A binder for this site on the replication-associated protein of Human associated cyclovirus 1 (its CRESS-DNA virus Rep endonuclease domain) faces a mixed surface. Leucine, alanine and aromatic side chains lie among acids, bases and polar loops. The problem is to cover nonpolar surface without stranding charges away from water or a partner.

The target sequence is: NSTVRRFCFTWNNYTELNYALCQEFIKKYCKYGIVGKELAPTTNTPHLQGFCNLQKPMRFSTIKKRLDNGIHIEKSMGSDTQNQTYCSKSGEFFEAGDP

The starting minibinder, 90 residues long, is: MARNLRPLSPREVRALERRFLREMQRAWRRKAPRYRRLLAAGRRGEAEAYLQAVKKELAAAGYRAVKENMSASDREPVLRRFLRFLLDVQ

Modelled complex:
């Protein structure tokens, strides 16, 4: 159960409350974060695409507890700016903090 | 009685926020012992499933409370406060 400071996540079939929860998570725990609404290219499944640069490392299990057990999380290797570009591509997104 | 759809003052919004948050906290206090007993018994998967179900139930109840008592324009700060509480329940 490793920790991570910078991660990407996806959350399939989200509700508006799930989107709002991601926004509150970013405001509370991140130096920089962004979450965007997207559709999967082949299935047209709605999902959230997000990136967080946390103020303090957090265990993957804690991230899932705070957001949802069903989200997919990966350690991010890209810059904050690269992730900003990637998560904002749909045009509907929330971001907070300084990249 | 006349429908209460008018915007609320900031003081009125804060009063409803405090009331609904206290109700949500009280509801969590009733649910928390089962979560903690499952953890203490080493049944972590069941504890985490229970916690997720309770958080969904509390969020839905909070949403219903604001929808029933507040116009749409007044709801967002209260809903955000609920979500901030739910981030850290354990």

All structures and outcomes here are computed, so every change in binding is a prediction rather than a measurement. Each candidate is made from, and compared with, the working design, the best so far. Residues belong to the binder unless marked as the target's.

What follows from Arg80→Ala + Gln90→Asp, in helix 3 and the terminal loop?

Prediction: The pair is tolerated, and the working design stays. Ala80 still touches target Glu24 but gives up arginine's salt bridge to it and hydrogen bond to target Gln23. Asp90 gains salt bridges to target Lys65 and Arg66, while Asp88 loses its bridge to the latter. Gains and losses may cancel.

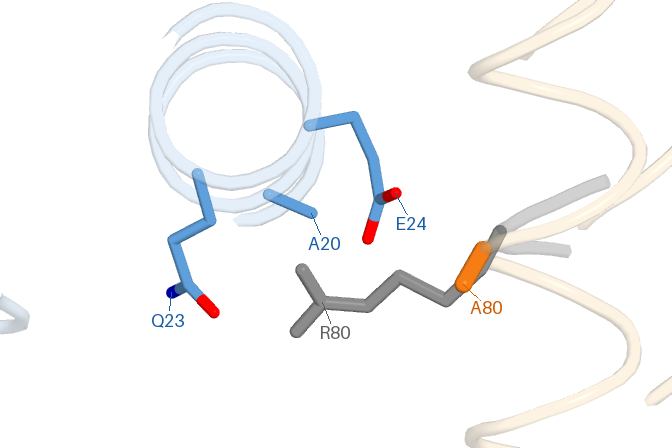
Arg80→Ala beside target Ala20, Gln23 and Glu24, with the old side chain gray, the new one orange and target residues blue. Each close-up shows one of several predicted models, with close polar atoms joined by dashes; the text goes by what most predictions agree on, which may be fewer bonds.

How does Lys56→Arg + Arg80→Ala fare?

Prediction: The modelled interface improves, and this becomes the working design. In helix 2, Lys56 had no lasting partner, whereas Arg56 pairs with target Asp68. Ala80 again sheds polar contacts, but also removes a positive charge near target Lys27, and Tyr63 settles against target Leu17. The new ion pair plausibly helps, though neither edit is tested alone.

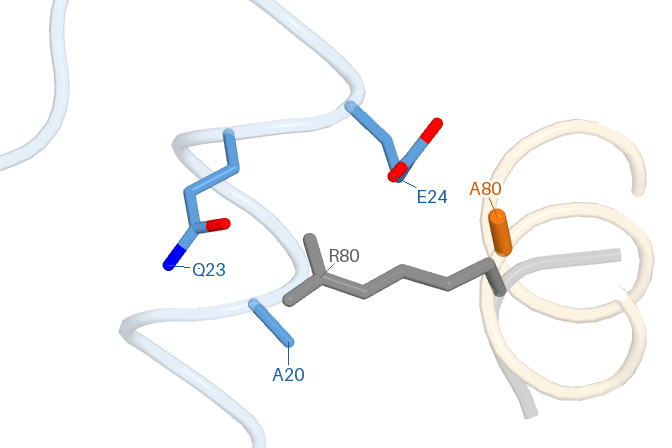
Arg80→Ala with target Ala20, Gln23 and Glu24.

What does Gln90→Asp do by itself?

Prediction: The ranking is about level, so the edit is not kept. Glutamine only grazes target Lys65, while aspartate forms a salt bridge with it. An ion pair at a chain end may earn little when water competes for both charges.

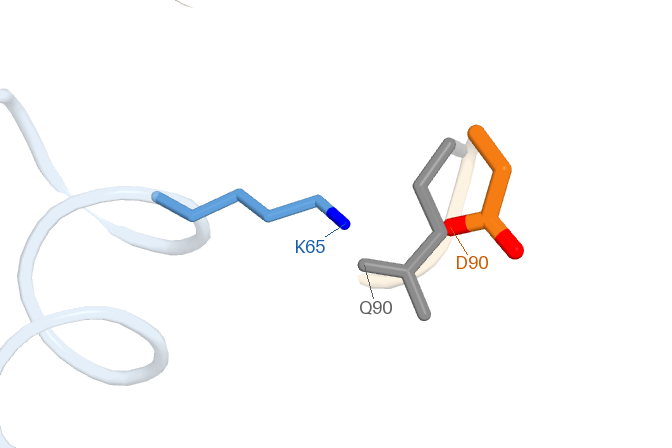
Gln90→Asp near target Lys65.

What is the effect of Glu48→Ser in helix 2?

Prediction: The candidate ranks better, and Ser48 is carried forward. Glutamate merely brushes target Lys65 and Asn69, but serine hydrogen-bonds to that asparagine. A short hydroxyl side chain seems to fit beside this target loop better than a long acid without a firm partner.

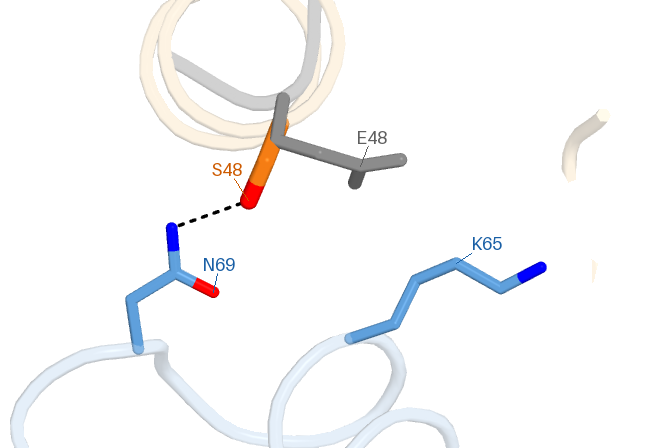
Glu48→Ser with target Lys65 and Asn69.

Does lengthening an acid in helix 3, Asp88→Glu, matter?

Prediction: It is tolerated, and Asp88 stays. Either acid bridges to target Lys28 and Arg66 and hydrogen-bonds to target Tyr29. Glutamate adds packing against the lysine, but the shared carboxylate probably does the work.

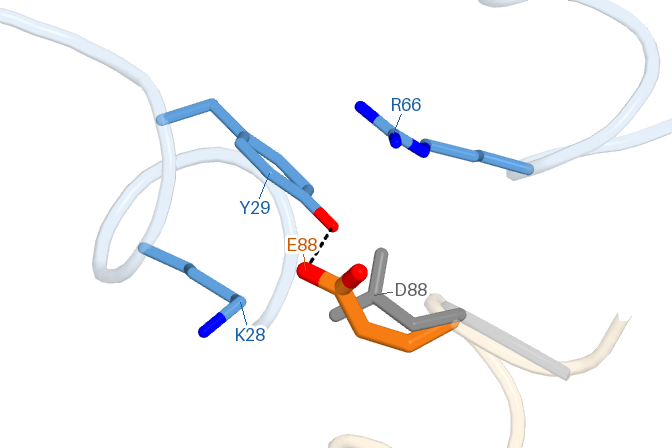
Asp88→Glu among target Lys28, Tyr29 and Arg66.

What happens with Leu79→Tyr + Ala80→Lys, neighbours in helix 3?

Prediction: The candidate ranks far worse and is dropped. Leu79 lay against target Leu17 and Ala80 against target Glu24, but now the binder cannot be placed reliably. Added bulk, or charge near target Lys27, could contribute; no dependable contacts settle it.

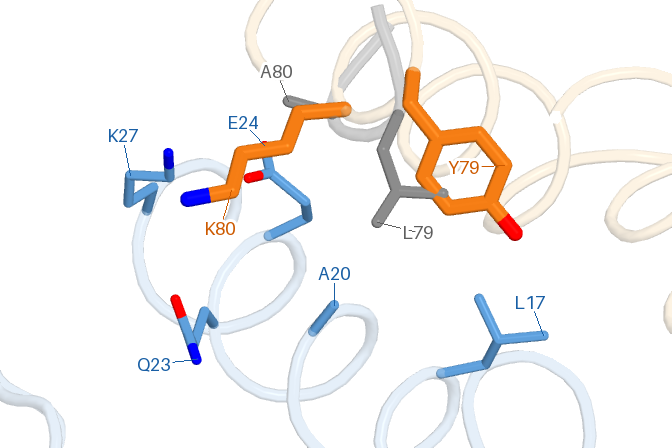
Leu79→Tyr + Ala80→Lys with target Leu17, Ala20, Gln23, Glu24 and Lys27.

Where does Tyr63→His + Asp88→Glu rank?

Prediction: It roughly ties with the working design, which stands. In helix 2, histidine rests on target Leu17 as tyrosine did, and Glu88 keeps aspartate's polar partners. Ring for ring and acid for acid, both exchanges appear to preserve the chemistry.

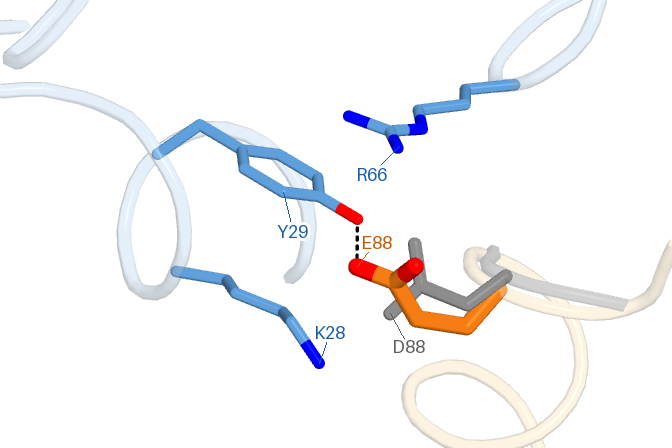
Asp88→Glu facing target Lys28, Tyr29 and Arg66.

How does helix 3 take Leu83→His?

Prediction: The modelled interface deteriorates, so leucine stays. Leu83 covers target Ala20 and Leu21, whereas histidine keeps only the alanine contact. Farther away, Ser48 loses its hydrogen bond to target Asn69. A rigid, polar ring may suit this nonpolar patch poorly and shift the binder.

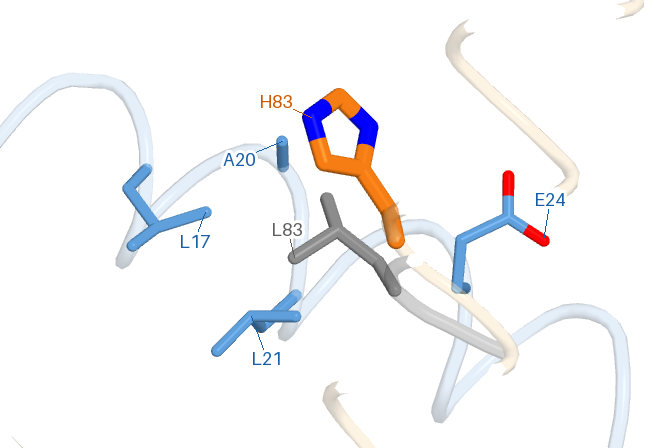
Leu83→His against target Leu17, Ala20, Leu21 and Glu24.

What comes of Gln52→Lys + Leu79→Trp?

Prediction: The pair is predicted to be severely damaging and is discarded. Gln52, in helix 2, hydrogen-bonded to the side chain and backbone of target Asn69, and Leu79 met target Leu17. Lysine cannot accept hydrogen bonds as an amide does, and tryptophan needs more room, but the new placement is too uncertain to blame either.

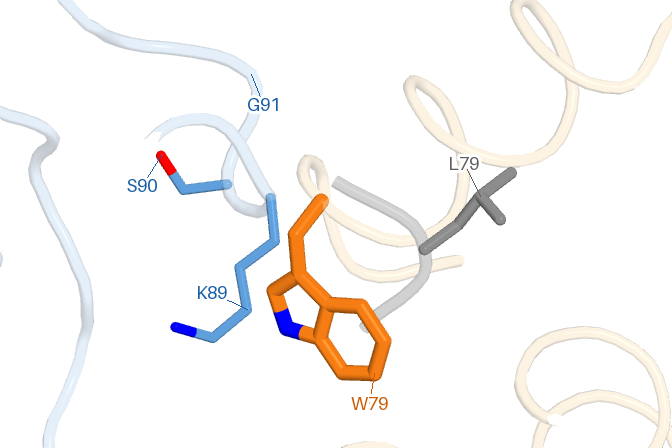
Leu79→Trp, with the old binder laid onto the new pose, near target Lys89, Ser90 and Gly91.

Does swapping isomers, Leu83→Ile, change anything?

Prediction: The candidate is inferior by the score and is set aside. Isoleucine keeps leucine's partners and adds target Leu17 and Glu24, yet Gln52 loses its hold on target Asn69. Branching near the backbone may alter how the helices sit, so extra local contacts need not help the whole interface.

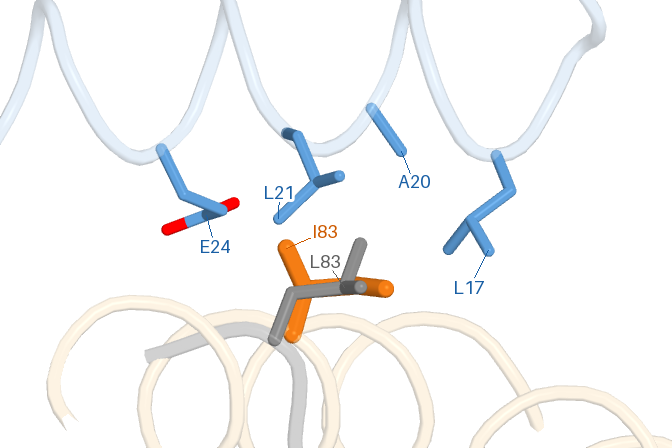
Leu83→Ile with target Leu17, Ala20, Leu21 and Glu24.

How does Lys55→Arg + Glu76→Ser compare, with an edit each in helices 2 and 3?

Prediction: It ranks worse, and neither edit is kept. Lys55 hydrogen-bonds to the backbone of target Lys65; arginine also reaches that of target Arg66 and Leu67, but Gln52 loses its hydrogen bonds to target Asn69. Ser76 forfeits a salt bridge to target Lys27, while removing a like charge near target Glu24. Either lost interaction could account for the decline.

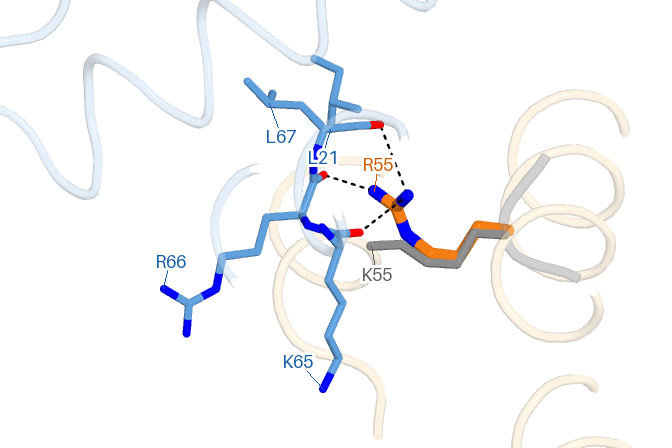
Lys55→Arg beside target Leu21, Lys65, Arg66 and Leu67.

What about Leu83→Asn + Asp88→Trp?

Prediction: This is far inferior by the score and goes no further. No trustworthy arrangement emerges. The edits put an amide where leucine covered target Ala20 and Leu21, and remove the acid paired with target Lys28 and Arg66, so either could be a chemical mismatch.

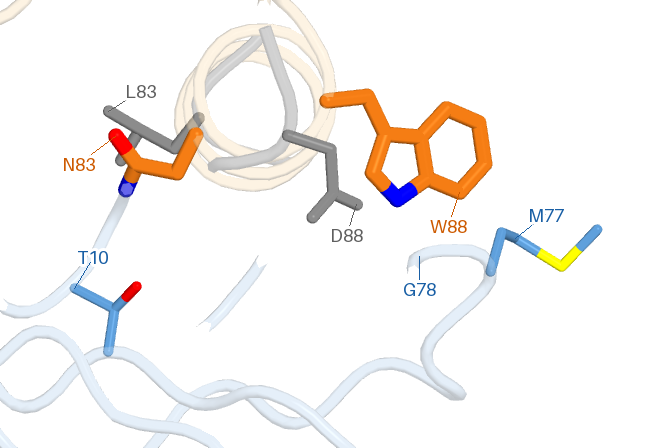
Leu83→Asn + Asp88→Trp, with the old binder overlaid on the new pose, near target Thr10, Met77 and Gly78.

What do the tyrosines of Lys55→Tyr + Leu87→Tyr do?

Prediction: The modelled interface deteriorates sharply, and the working design stays. Leu87, in helix 3, nestled among target Leu21, Glu24, Phe25 and Arg66, while Lys55 bonded to the target backbone. Tyrosine may be too bulky for the first role or unsuited to the second, although the binder's position is now unresolved.

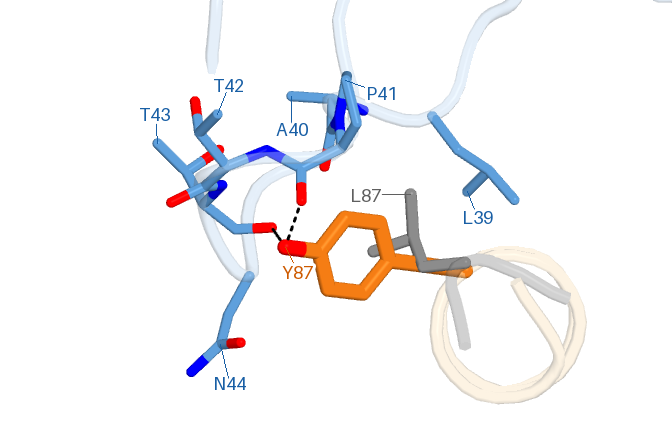
Leu87→Tyr, with the old binder superimposed on the new pose, near target Leu39 through Asn44.

What results from Arg56→Asn + Leu87→Asp?

Prediction: The candidate ranks far worse and is dropped, with no reliable docking. Asn56 lacks the charge that paired with target Asp68, and Asp87 would have to bury a carboxylate by target Leu21 and Phe25. Both are plausible costs, but they cannot be separated.

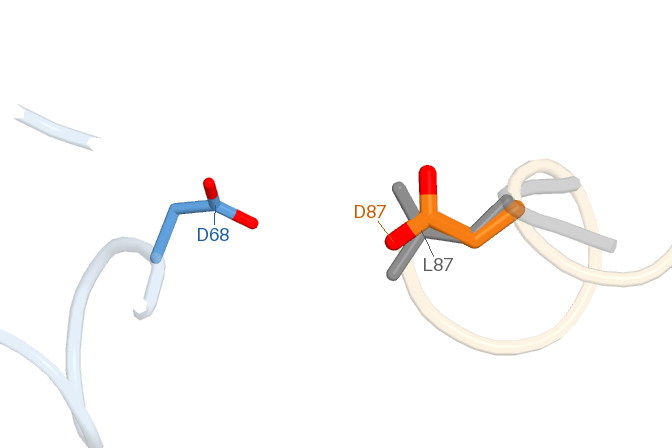
Leu87→Asp, with the old binder laid onto the new pose, near target Asp68.

How does Leu83→Ala + Gln90→Asp fare?

Prediction: The pair is predicted to be advantageous, and both edits join the working design. Ala83 still meets target Ala20 and Leu21 and adds target Glu24. Asp90 bridges to target Lys65 and Arg66, where glutamine made scant contact, and Gln52 gains a hydrogen bond to target Asp68. A methyl group may let helix 3 sit closer. Asp90 alone was neutral in an earlier working design, which suggests a role for Ala83 or the combination without isolating it.

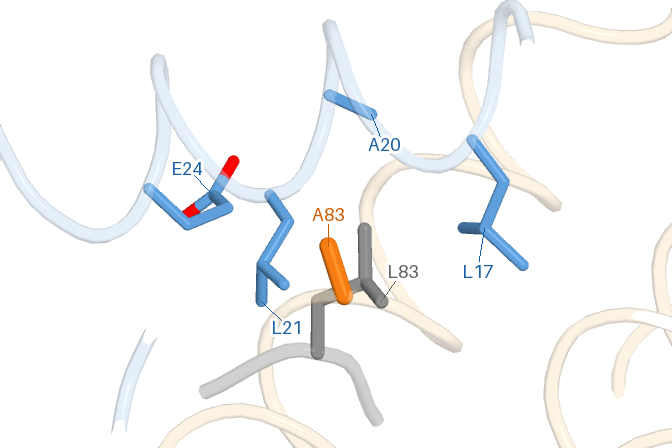
Leu83→Ala against target Leu17, Ala20, Leu21 and Glu24.

What changes with Ala80→Arg + Asp90→Glu?

Prediction: The rank hardly moves, and neither is adopted. Arg80 regains its bonds to target Gln23 and Glu24, but Arg84 loses its bridge to that glutamate, as though the arginines compete. Glu90 pairs with target Lys65 but no longer with target Arg66.

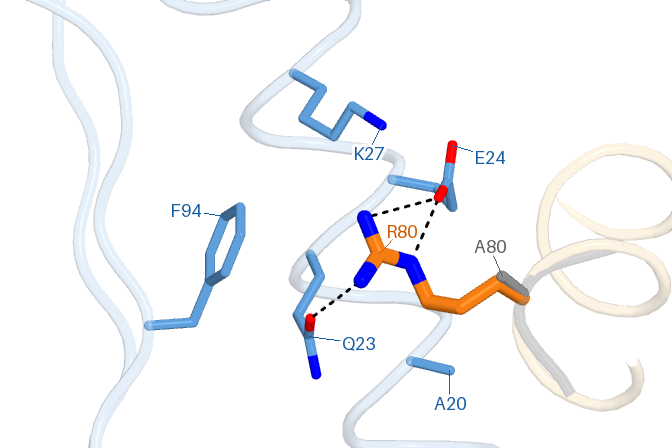
Ala80→Arg with target Ala20, Gln23, Glu24, Lys27 and Phe94.

Does Ala32→Ser + Asp88→Glu shift the balance?

Prediction: The pair is tolerated but not kept. Position 32, in helix 1, has no persistent target contact either way. Glu88 holds target Lys28 but this time lets go of target Tyr29 and Arg66. The contacts do not explain why this costs so little.

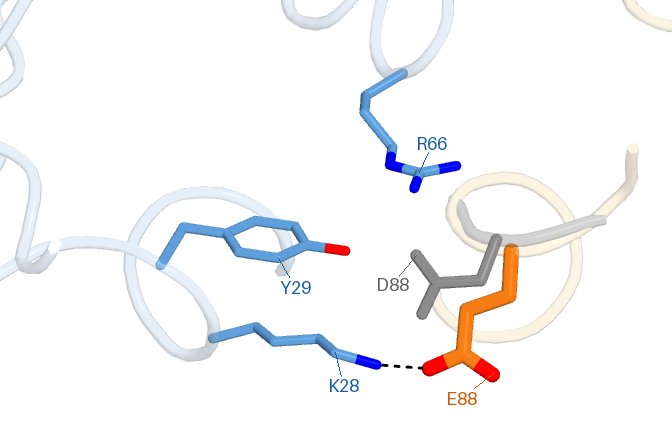
Asp88→Glu near target Lys28, Tyr29 and Arg66.

Where does Leu79→Tyr + Ala80→His land?

Prediction: It is about equal by the score, leaving the working design unchanged. Tyrosine lies against target Glu16 and Leu17 as leucine did. His80 reaches farther than alanine and hydrogen-bonds to target Glu24, while Gln52 loses hydrogen bonds. Tyr79 can therefore fit, so its earlier result with Lys80 may reflect the lysine or the different background.

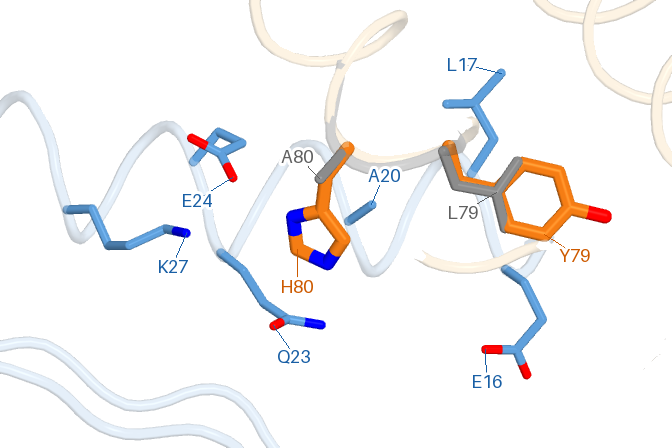
Leu79→Tyr + Ala80→His with target Glu16, Leu17, Ala20, Gln23, Glu24 and Lys27.

What is the effect of Leu79→Tyr + Leu87→Gln?

Prediction: The pair is predicted to be damaging and is not kept. Tyr79 again preserves leucine's contacts. Gln87 hydrogen-bonds to the backbone of target Leu21 but loses packing against target Glu24 and Lys28. Since Tyr79 was tolerated beside His80, the likelier cost is burying a polar amide at 87.

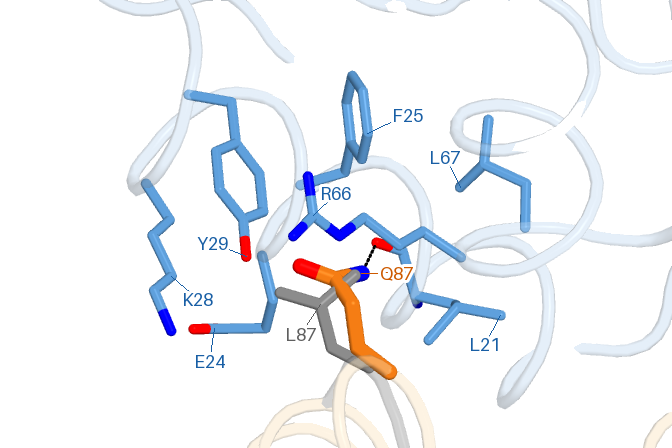
Leu87→Gln among target Leu21, Glu24, Phe25, Lys28, Tyr29, Arg66 and Leu67.

The best design of the series carries Glu48→Ser + Lys56→Arg + Arg80→Ala + Leu83→Ala + Gln90→Asp. It ranks far better than the start, and its interface is predicted with confidence.

Its sequence is: MARNLRPLSPREVRALERRFLREMQRAWRRKAPRYRRLLAAGRRGEASAYLQAVKRELAAAGYRAVKENMSASDREPVLARFARFLLDVD

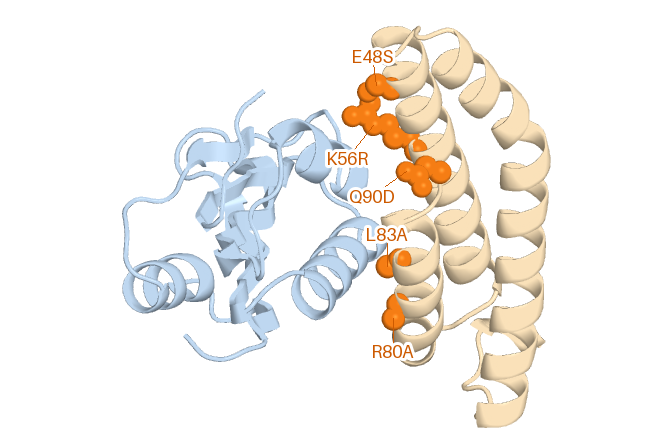
The whole final complex, with the target pale blue, the binder pale orange and side chains that differ from the start as orange spheres.

Against this target, the predictions favor a nonpolar face on helix 3: leucine at 87 against target Leu21 and Phe25, a small alanine at 83 (favored together with Asp90), and Leu79 and Phe82 on target Leu17, joined by a ring at 63 from helix 2. Around that face they favor complementary charges, with acids at 88 and 90 for target Lys28, Lys65 and Arg66, Arg84 for target Glu24, and Arg56 for target Asp68. Helix 2 also supplies Leu51 and Lys55 at target Lys65, and the neutral polar Ser48 and Gln52 beside the target's Asn69 loop. Alanine suffices at 80.

The predictions disfavor histidine or isoleucine at 83 and, on the evidence of paired edits only, polar, charged or bulkier residues at 87. Replacing Gln52 or Lys55, or removing the acid at 88, also calls for caution, since each occurs only in pairs that rank lower.